The starting design is a 126-residue nanobody directed at a DUF3297 family protein from Comamonadaceae. The target sequence may be a single domain of that protein.

Target: MSESNATRPALPDHLSIDPRSPHHVAAVFEHDIGIRFNGKERSDVEEYCVSEGWIKVPAGKTVDRKGRPLLLKLKGQVEAFYR

Starting nanobody: QVQLVESGGGLVQAGDSLRLSCAASGRTSDIRGIAWFRQAPGKEREFVAAIYWYYDYTYYADSVRGRFTISKDNAKNTVNLRMNSLKSEDTAIYYCAANELGINSLPPKPSRYSYWGQGTQVTVSS

Folding the sequences together gives this model.
């Protein structure tokens, strides 16, 4: 799809779904975001940083004491895009 | 593996309030996004509101912003949609939907949601 990004914000270098994170950018989550990690799409990414080359994903079904999933940091090539 | 059951629909008059509930059961730890969609007769299913399962992040369609509130009750594994100031245009079957998508957990696209309830009818008479 070659739609213009004039009304969509650019995807940030560092993005988190956690609204308490300084890297939470609410406006981007209204759009259909894709993440590739080492060339393959992943659907379970909760935080990424392109320049530092990592994603954070759930470490299975384990949650912390606030009920939030424990995250595993995986280093590799990261690409974020709008579909 | 996830079952969703909507409740709380009914017939109300314009200006009334109504509260819908979506009960989730099964492997609810896999859920990331929960959303409400609605479908009026002869129309396509449209996005209403979404909430991220694990945080207080919510997102609303412009047509309902300020009138509807989505919230999650962690103790009951339910997501509620409080609908205030109802209009005849809100008449539709309301569906609860869920996905297992992380950062892309709240898109306003039905195709991004893997689990769906059977729907509950809301009718707003003028």
């Amino acid at each position: 799809m070659s739609e213009s990004n004039a009304t969509r914000p650019a995807l940030p270098d560092h993005l988190s779904i956690d609204p308490r994170s300084p890297h939470h950018v609410a406006a981007v989550f209204e759009h259909d975001i894709g993440i590739r990690f080492n060339g393959k799409e992943r659907s379970d990414v909760e935080e990424y940083c392109v320049s530092e080359g990592w994603i954070k994903v759930p470490a299975g079904k384990t949650v912390d004491r606030k009920g939030r999933p424990l995250l595993l940091k995986l280093k590799g090539q990261v690409e974020a895009f709008y579909r | 593996q996830v079952q969703l059951v909507e409740s709380g629909g009914g017939l109300v008059q314009a200006g009334d309030s109504l509260r819908l509930s979506c009960a989730a059961s099964g492997r609810t730890s896999d859920i990331r996004g929960i959303a409400w969609f609605r479908q009026a007769p002869g129309k396509e299913r449209e996005f209403v509101a979404a909430i991220y399962w694990y945080y207080d992040y919510t997102y609303y369609a412009d047509s309902v912003r300020g009138r509807f509130t989505i919230s999650k009750d962690n103790a009951k594994n339910t997501v509620n949609l409080r609908m205030n100031s109802l209009k005849s245009e809100d008449t539709a079957i309301y569906y609860c939907a869920a996905n297992e998508l992380g950062i892309n957990s709240l898109p306003p696209k039905p195709s991004r949601y893997s689990y769906w309830g059977q729907g509950t009818q809301v009718t707003v008479s003028s």

Numbering is sequential along each chain, not by an antibody scheme. All structures and changes in binding described here are computed; none is measured.

The nanobody's CDR3 forms backbone hydrogen bonds with target S43 and V45, sets I103 against a largely hydrophobic patch, and surrounds target D32 with N104, K109 and R112. CDR2 lays tyrosines over target I17 to E30 and G67 to P69. In CDR1, D30 and R32 form salt bridges with target K61 and E46, respectively. Each design below modifies the incumbent, the best so far.

## Design 1: I103L

In CDR3, I103 rests on target L15, F29, I33, E46 and Y48. With I103L, predicted binding comes out about equal to the incumbent's, so isoleucine stays. Leucine keeps the backbone bond to V45 and trades I33 for I17, I35 and the V45 side of the patch, which seems to accept either branched shape.

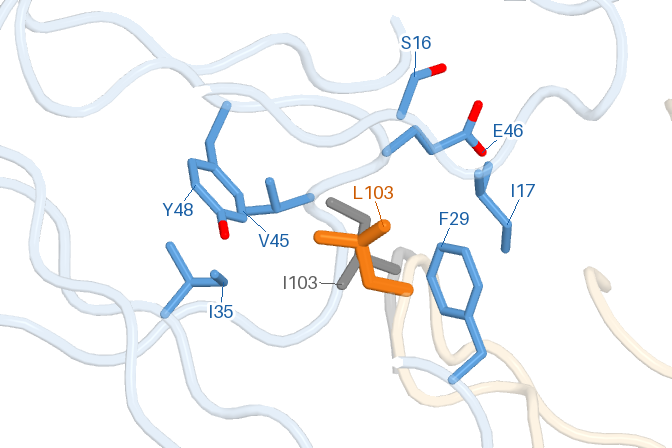
I103L beside target I17, F29, I35 and Y48, with the old side chain gray, the new one orange and target residues blue. Each close-up shows one of several predicted models, with close polar atoms joined by dashes; some don't hold up in repeat predictions, and the text doesn't count them.

## Design 2: Y52N

Y52, in CDR2, lies against target I17 and hydrogen-bonds to E46. Y52N is expected to leave the interaction essentially alone, and is not kept. Asparagine only grazes I17 and loses the bond, suggesting that tyrosine contributes little here.

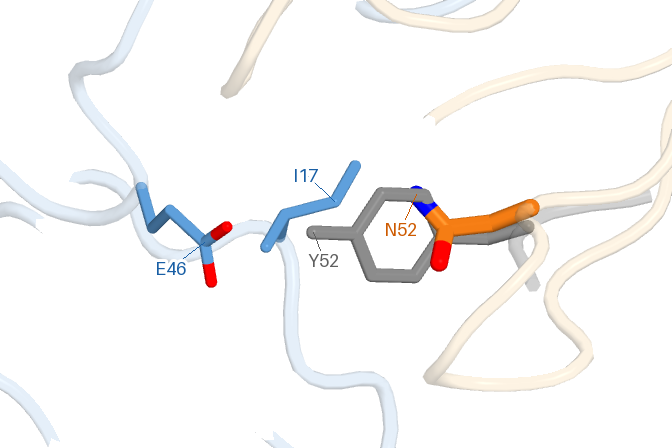
Y52N with target I17 and E46.

## Design 3: Y52R

Y52R replaces the same tyrosine, on target I17 and E46, with a long, positive side chain. The predicted outcome is a gain of affinity, and this becomes the incumbent. Arginine contacts target I17 and F29 and hydrogen-bonds to H24 and the I17 backbone. Its reach and hydrogen-bond donors probably suit this site.

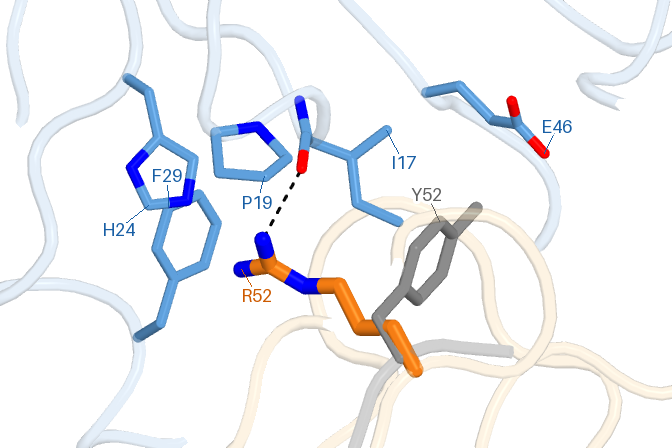
Y52R with target I17, H24, F29 and E46.

## Design 4: R32Q

R32Q removes the CDR1 charge that pairs with target E46. Predicted affinity is severely compromised, and R32 stays. The salt bridge may anchor the complex, but the variant has no reliable modelled pose, so the structural explanation is uncertain.

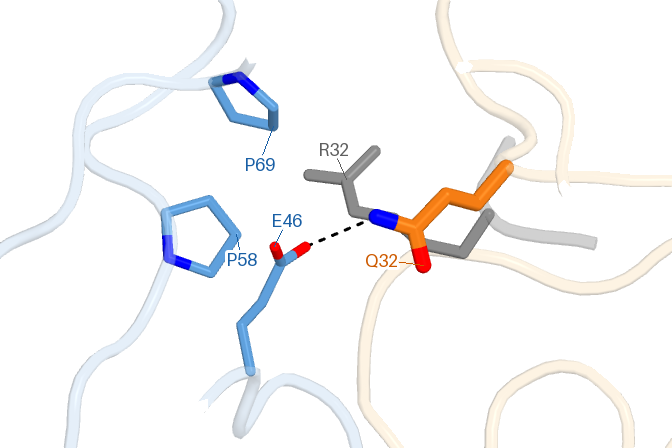
R32Q with target E46, P58 and P69.

## Design 5: Y54I

Y54, in CDR2, sits on target P69. Compared with the incumbent, Y54I is predicted to reduce affinity and is dropped. Isoleucine still touches P69, but the binder's R52 loses its hydrogen bonds and Y57 leaves target P19. The ring may help position the whole loop.

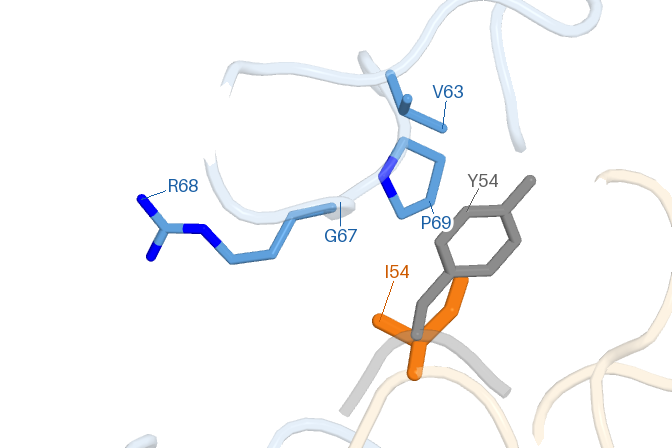
Y54I with target G67, R68 and P69.

## Design 6: R52F

R52F puts a nonpolar ring in place of the arginine bonded to target H24 and the I17 backbone. The variant shows poorer predicted binding, so arginine stays. Phenylalanine retains the packing against target I17 and F29 but cannot make those bonds, the likely cost. The binder's N104 also loses contact with target D32.

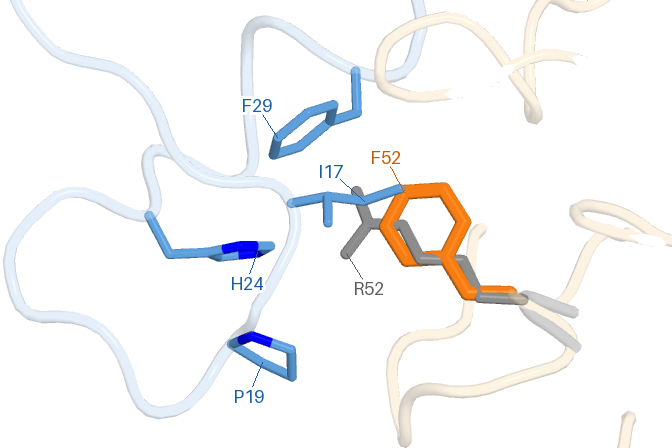
R52F with target I17, H24 and F29.

## Design 7: Y57K/Y59L

In CDR2, Y57 covers target P19 and H24, and Y59 lies against E30. With Y57K/Y59L, predicted binding comes out far weaker, and neither change is kept. Lysine merely brushes A26, leucine hardly reaches E30, and the binder's R52 loses its hydrogen bonds. Lost aromatic packing is a plausible cause, though the two effects cannot be separated.

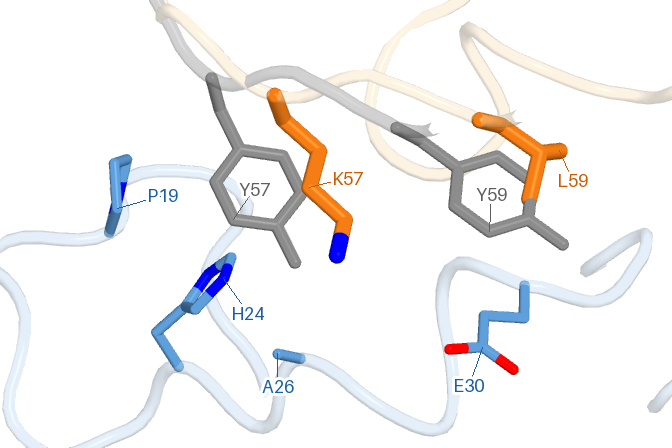
Y57K/Y59L with target P19, H24, A26 and E30.

## Design 8: S29F

S29, in CDR1, only just reaches target K61. S29F is expected to strengthen the interaction and joins Y52R in the incumbent. The ring spreads over target K61, V63 and P69, probably burying nonpolar surface that serine leaves exposed.

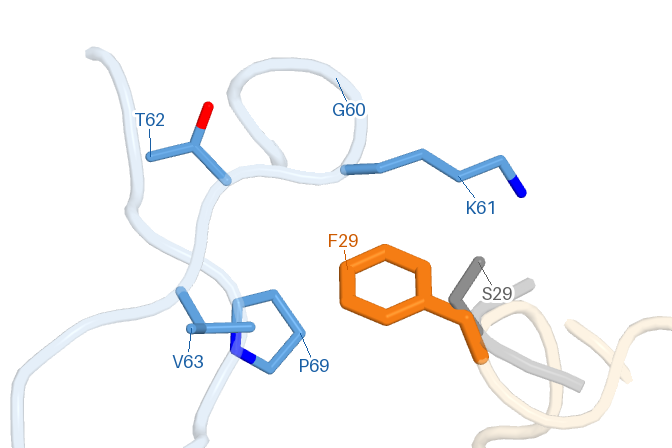
S29F with target K61, V63 and P69.

## Design 9: L106I/P107V

In CDR3, L106 grazes target F29 and P107 grazes target D32. The predicted outcome for L106I/P107V is a large gain of affinity, and both changes carry forward. Each new side chain settles against the residue its predecessor skimmed, while the binder's Y59 gains a hydrogen bond to target E30 and P108 packs there too. The loop may seat more closely, but neither change can be credited alone.

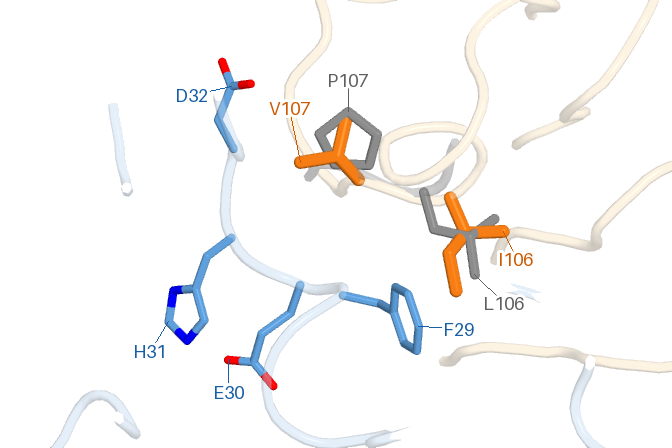
L106I/P107V with target F29, E30 and D32.

## Design 10: R52Y

R52Y restores the original tyrosine where arginine bonds to target H24 and the I17 backbone. Predicted affinity falls sharply, and arginine stays. Tyrosine bonds to target E46 instead, while the binder's I103 loses target I17 and I35, and N104 loses its bond to D32. As before, the E46 bond seems a poor substitute for those arginine makes.

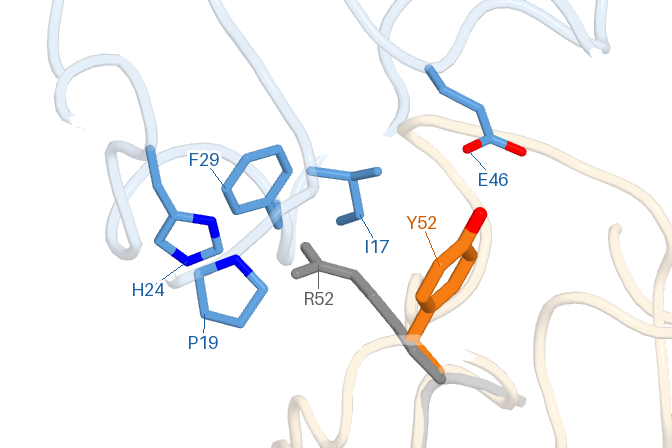
R52Y with target I17, H24 and E46.

## Design 11: F29I

The binder's F29 covers target K61, V63 and P69. F29I is predicted to preserve affinity, leaving the incumbent in place. Isoleucine holds K61 and V63 but not P69, so hydrophobic bulk appears to matter more here than aromaticity.

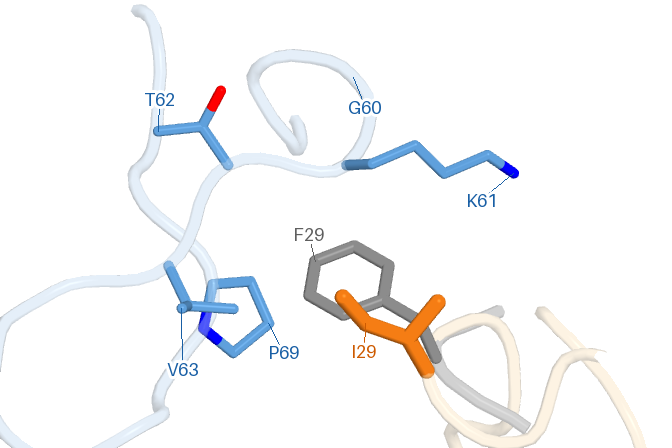
F29I with target K61, V63 and P69.

## Design 12: Y59H

The binder's Y59 now both rests on and hydrogen-bonds to target E30. The Y59H variant shows essentially unchanged predicted binding and is not adopted. Histidine scarcely contacts E30, suggesting that the tyrosine's bond is dispensable.

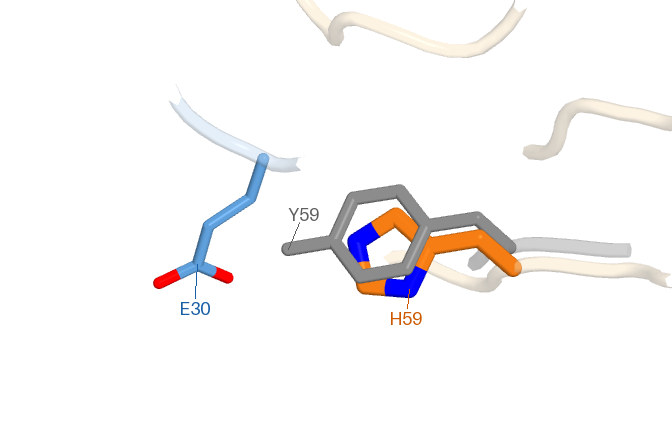
Y59H with target E30.

## Design 13: K109R

In CDR3, K109 packs against target D32 and forms a salt bridge with it. With K109R, predicted binding comes out about level, and lysine stays. Arginine keeps the packing without the bridge, perhaps at little cost because the binder's R112 also pairs with D32.

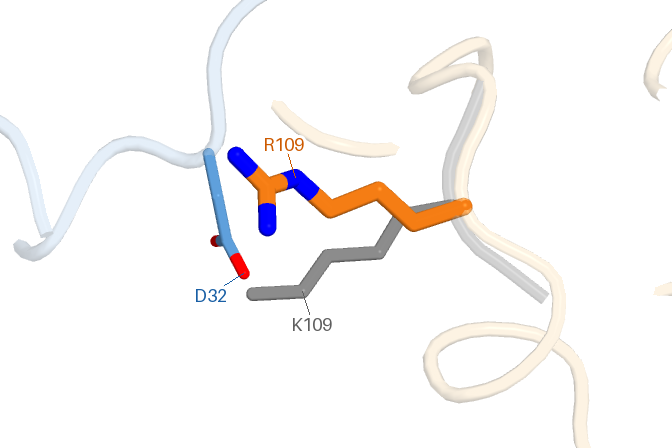
K109R with target D32.

## Design 14: Y57F/I103V

The binder's Y57 covers target P19 and H24, while I103 spans the patch from L15 and I17 to Y48. Y57F/I103V is expected to leave the interaction about the same, and is not kept. Phenylalanine retains the tyrosine's contacts and adds A26. Valine's packing shrinks to I17, I33 and I35, with the V45 backbone bond intact. Both changes may be tolerated, or one may offset the other.

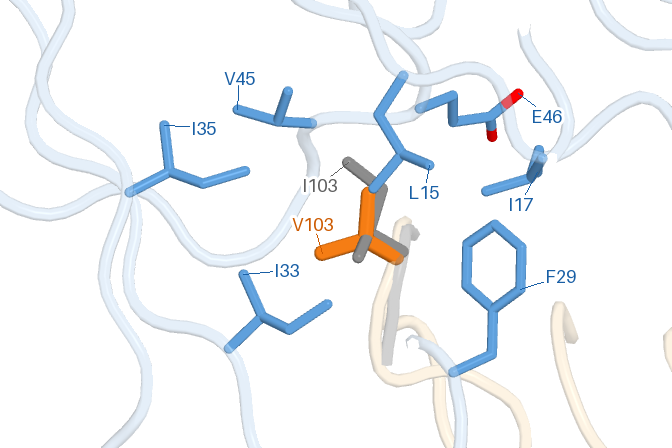
I103V with target I17, I33, I35 and V45.

## Design 15: Y59R

Y59R places a positive charge where the binder's tyrosine bonds to target E30. The prediction is no real change in affinity, and tyrosine stays. Arginine forms a salt bridge with E30 and a hydrogen bond to the target's A26 backbone. These bring no evident benefit, again suggesting a permissive position.

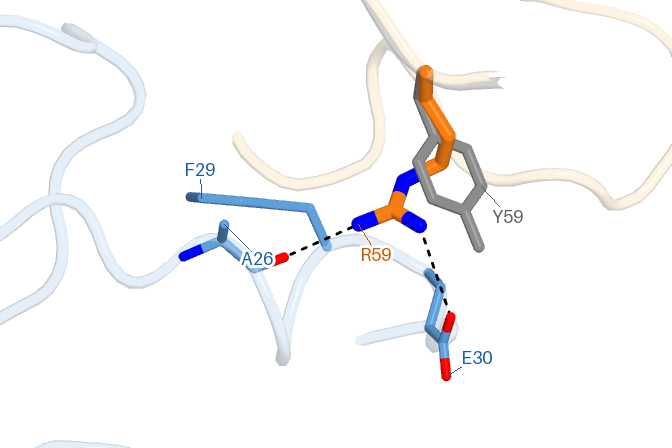
Y59R with target A26 and E30.

## Design 16: Y57W

Y57W enlarges the binder's ring over target P19 and H24. Predicted affinity is compromised, and tyrosine stays. Tryptophan touches the same residues, so its own contacts do not explain the loss. The binder's I103 loses target I17 and I35, hinting that the extra bulk shifts the fit.

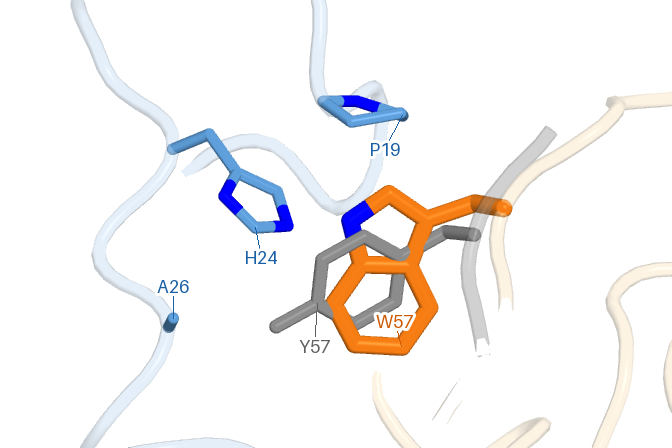
Y57W with target P19, H24 and A26.

## What the predictions favor

The best design is design 9, which carries S29F/Y52R/L106I/P107V. It has a confidently modelled interface and is predicted to bind far better than the start.

Final nanobody: QVQLVESGGGLVQAGDSLRLSCAASGRTFDIRGIAWFRQAPGKEREFVAAIRWYYDYTYYADSVRGRFTISKDNAKNTVNLRMNSLKSEDTAIYYCAANELGINSIVPKPSRYSYWGQGTQVTVSS

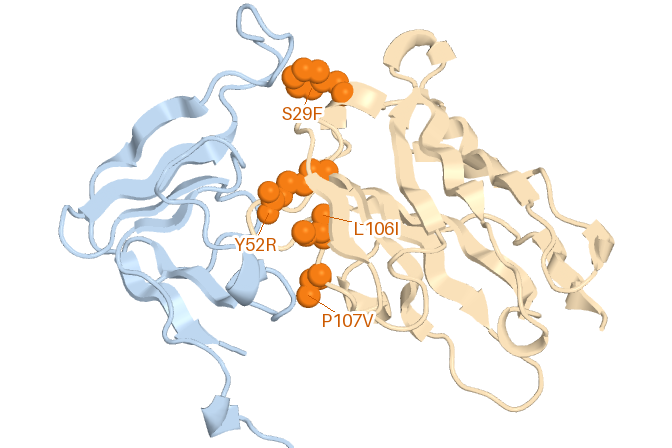
The final complex, with the target pale blue, the binder pale orange and side chains that differ from the start as orange spheres.

In CDR1, the predictions favor R32 opposite target E46, and a sizeable hydrophobe at binder position 29 over K61 and V63. In CDR2, they favor arginine at 52, reaching target H24 and the I17 backbone, and tyrosine at 54 and 57. Phenylalanine at 57 appears acceptable, though it is tried only alongside I103V.

In CDR3, they favor isoleucine or leucine at 103 on the hydrophobic patch, with its backbone bonded to target V45, and the I106/V107 pair against target F29 and D32. Binder position 109 accepts lysine or arginine, and position 59 accepts tyrosine, histidine or arginine. The contacts of the binder's D30, Y55, G102, N104 and R112 are present in both the starting and final models, but their importance is untested.

The changes to avoid, by these predictions, are glutamine at 32, tyrosine or phenylalanine at 52, isoleucine at 54, tryptophan at 57 and the Y57K/Y59L pair. Several of these disturb contacts elsewhere in the interface, so a new side chain is best judged together with its effect on R52 and CDR3.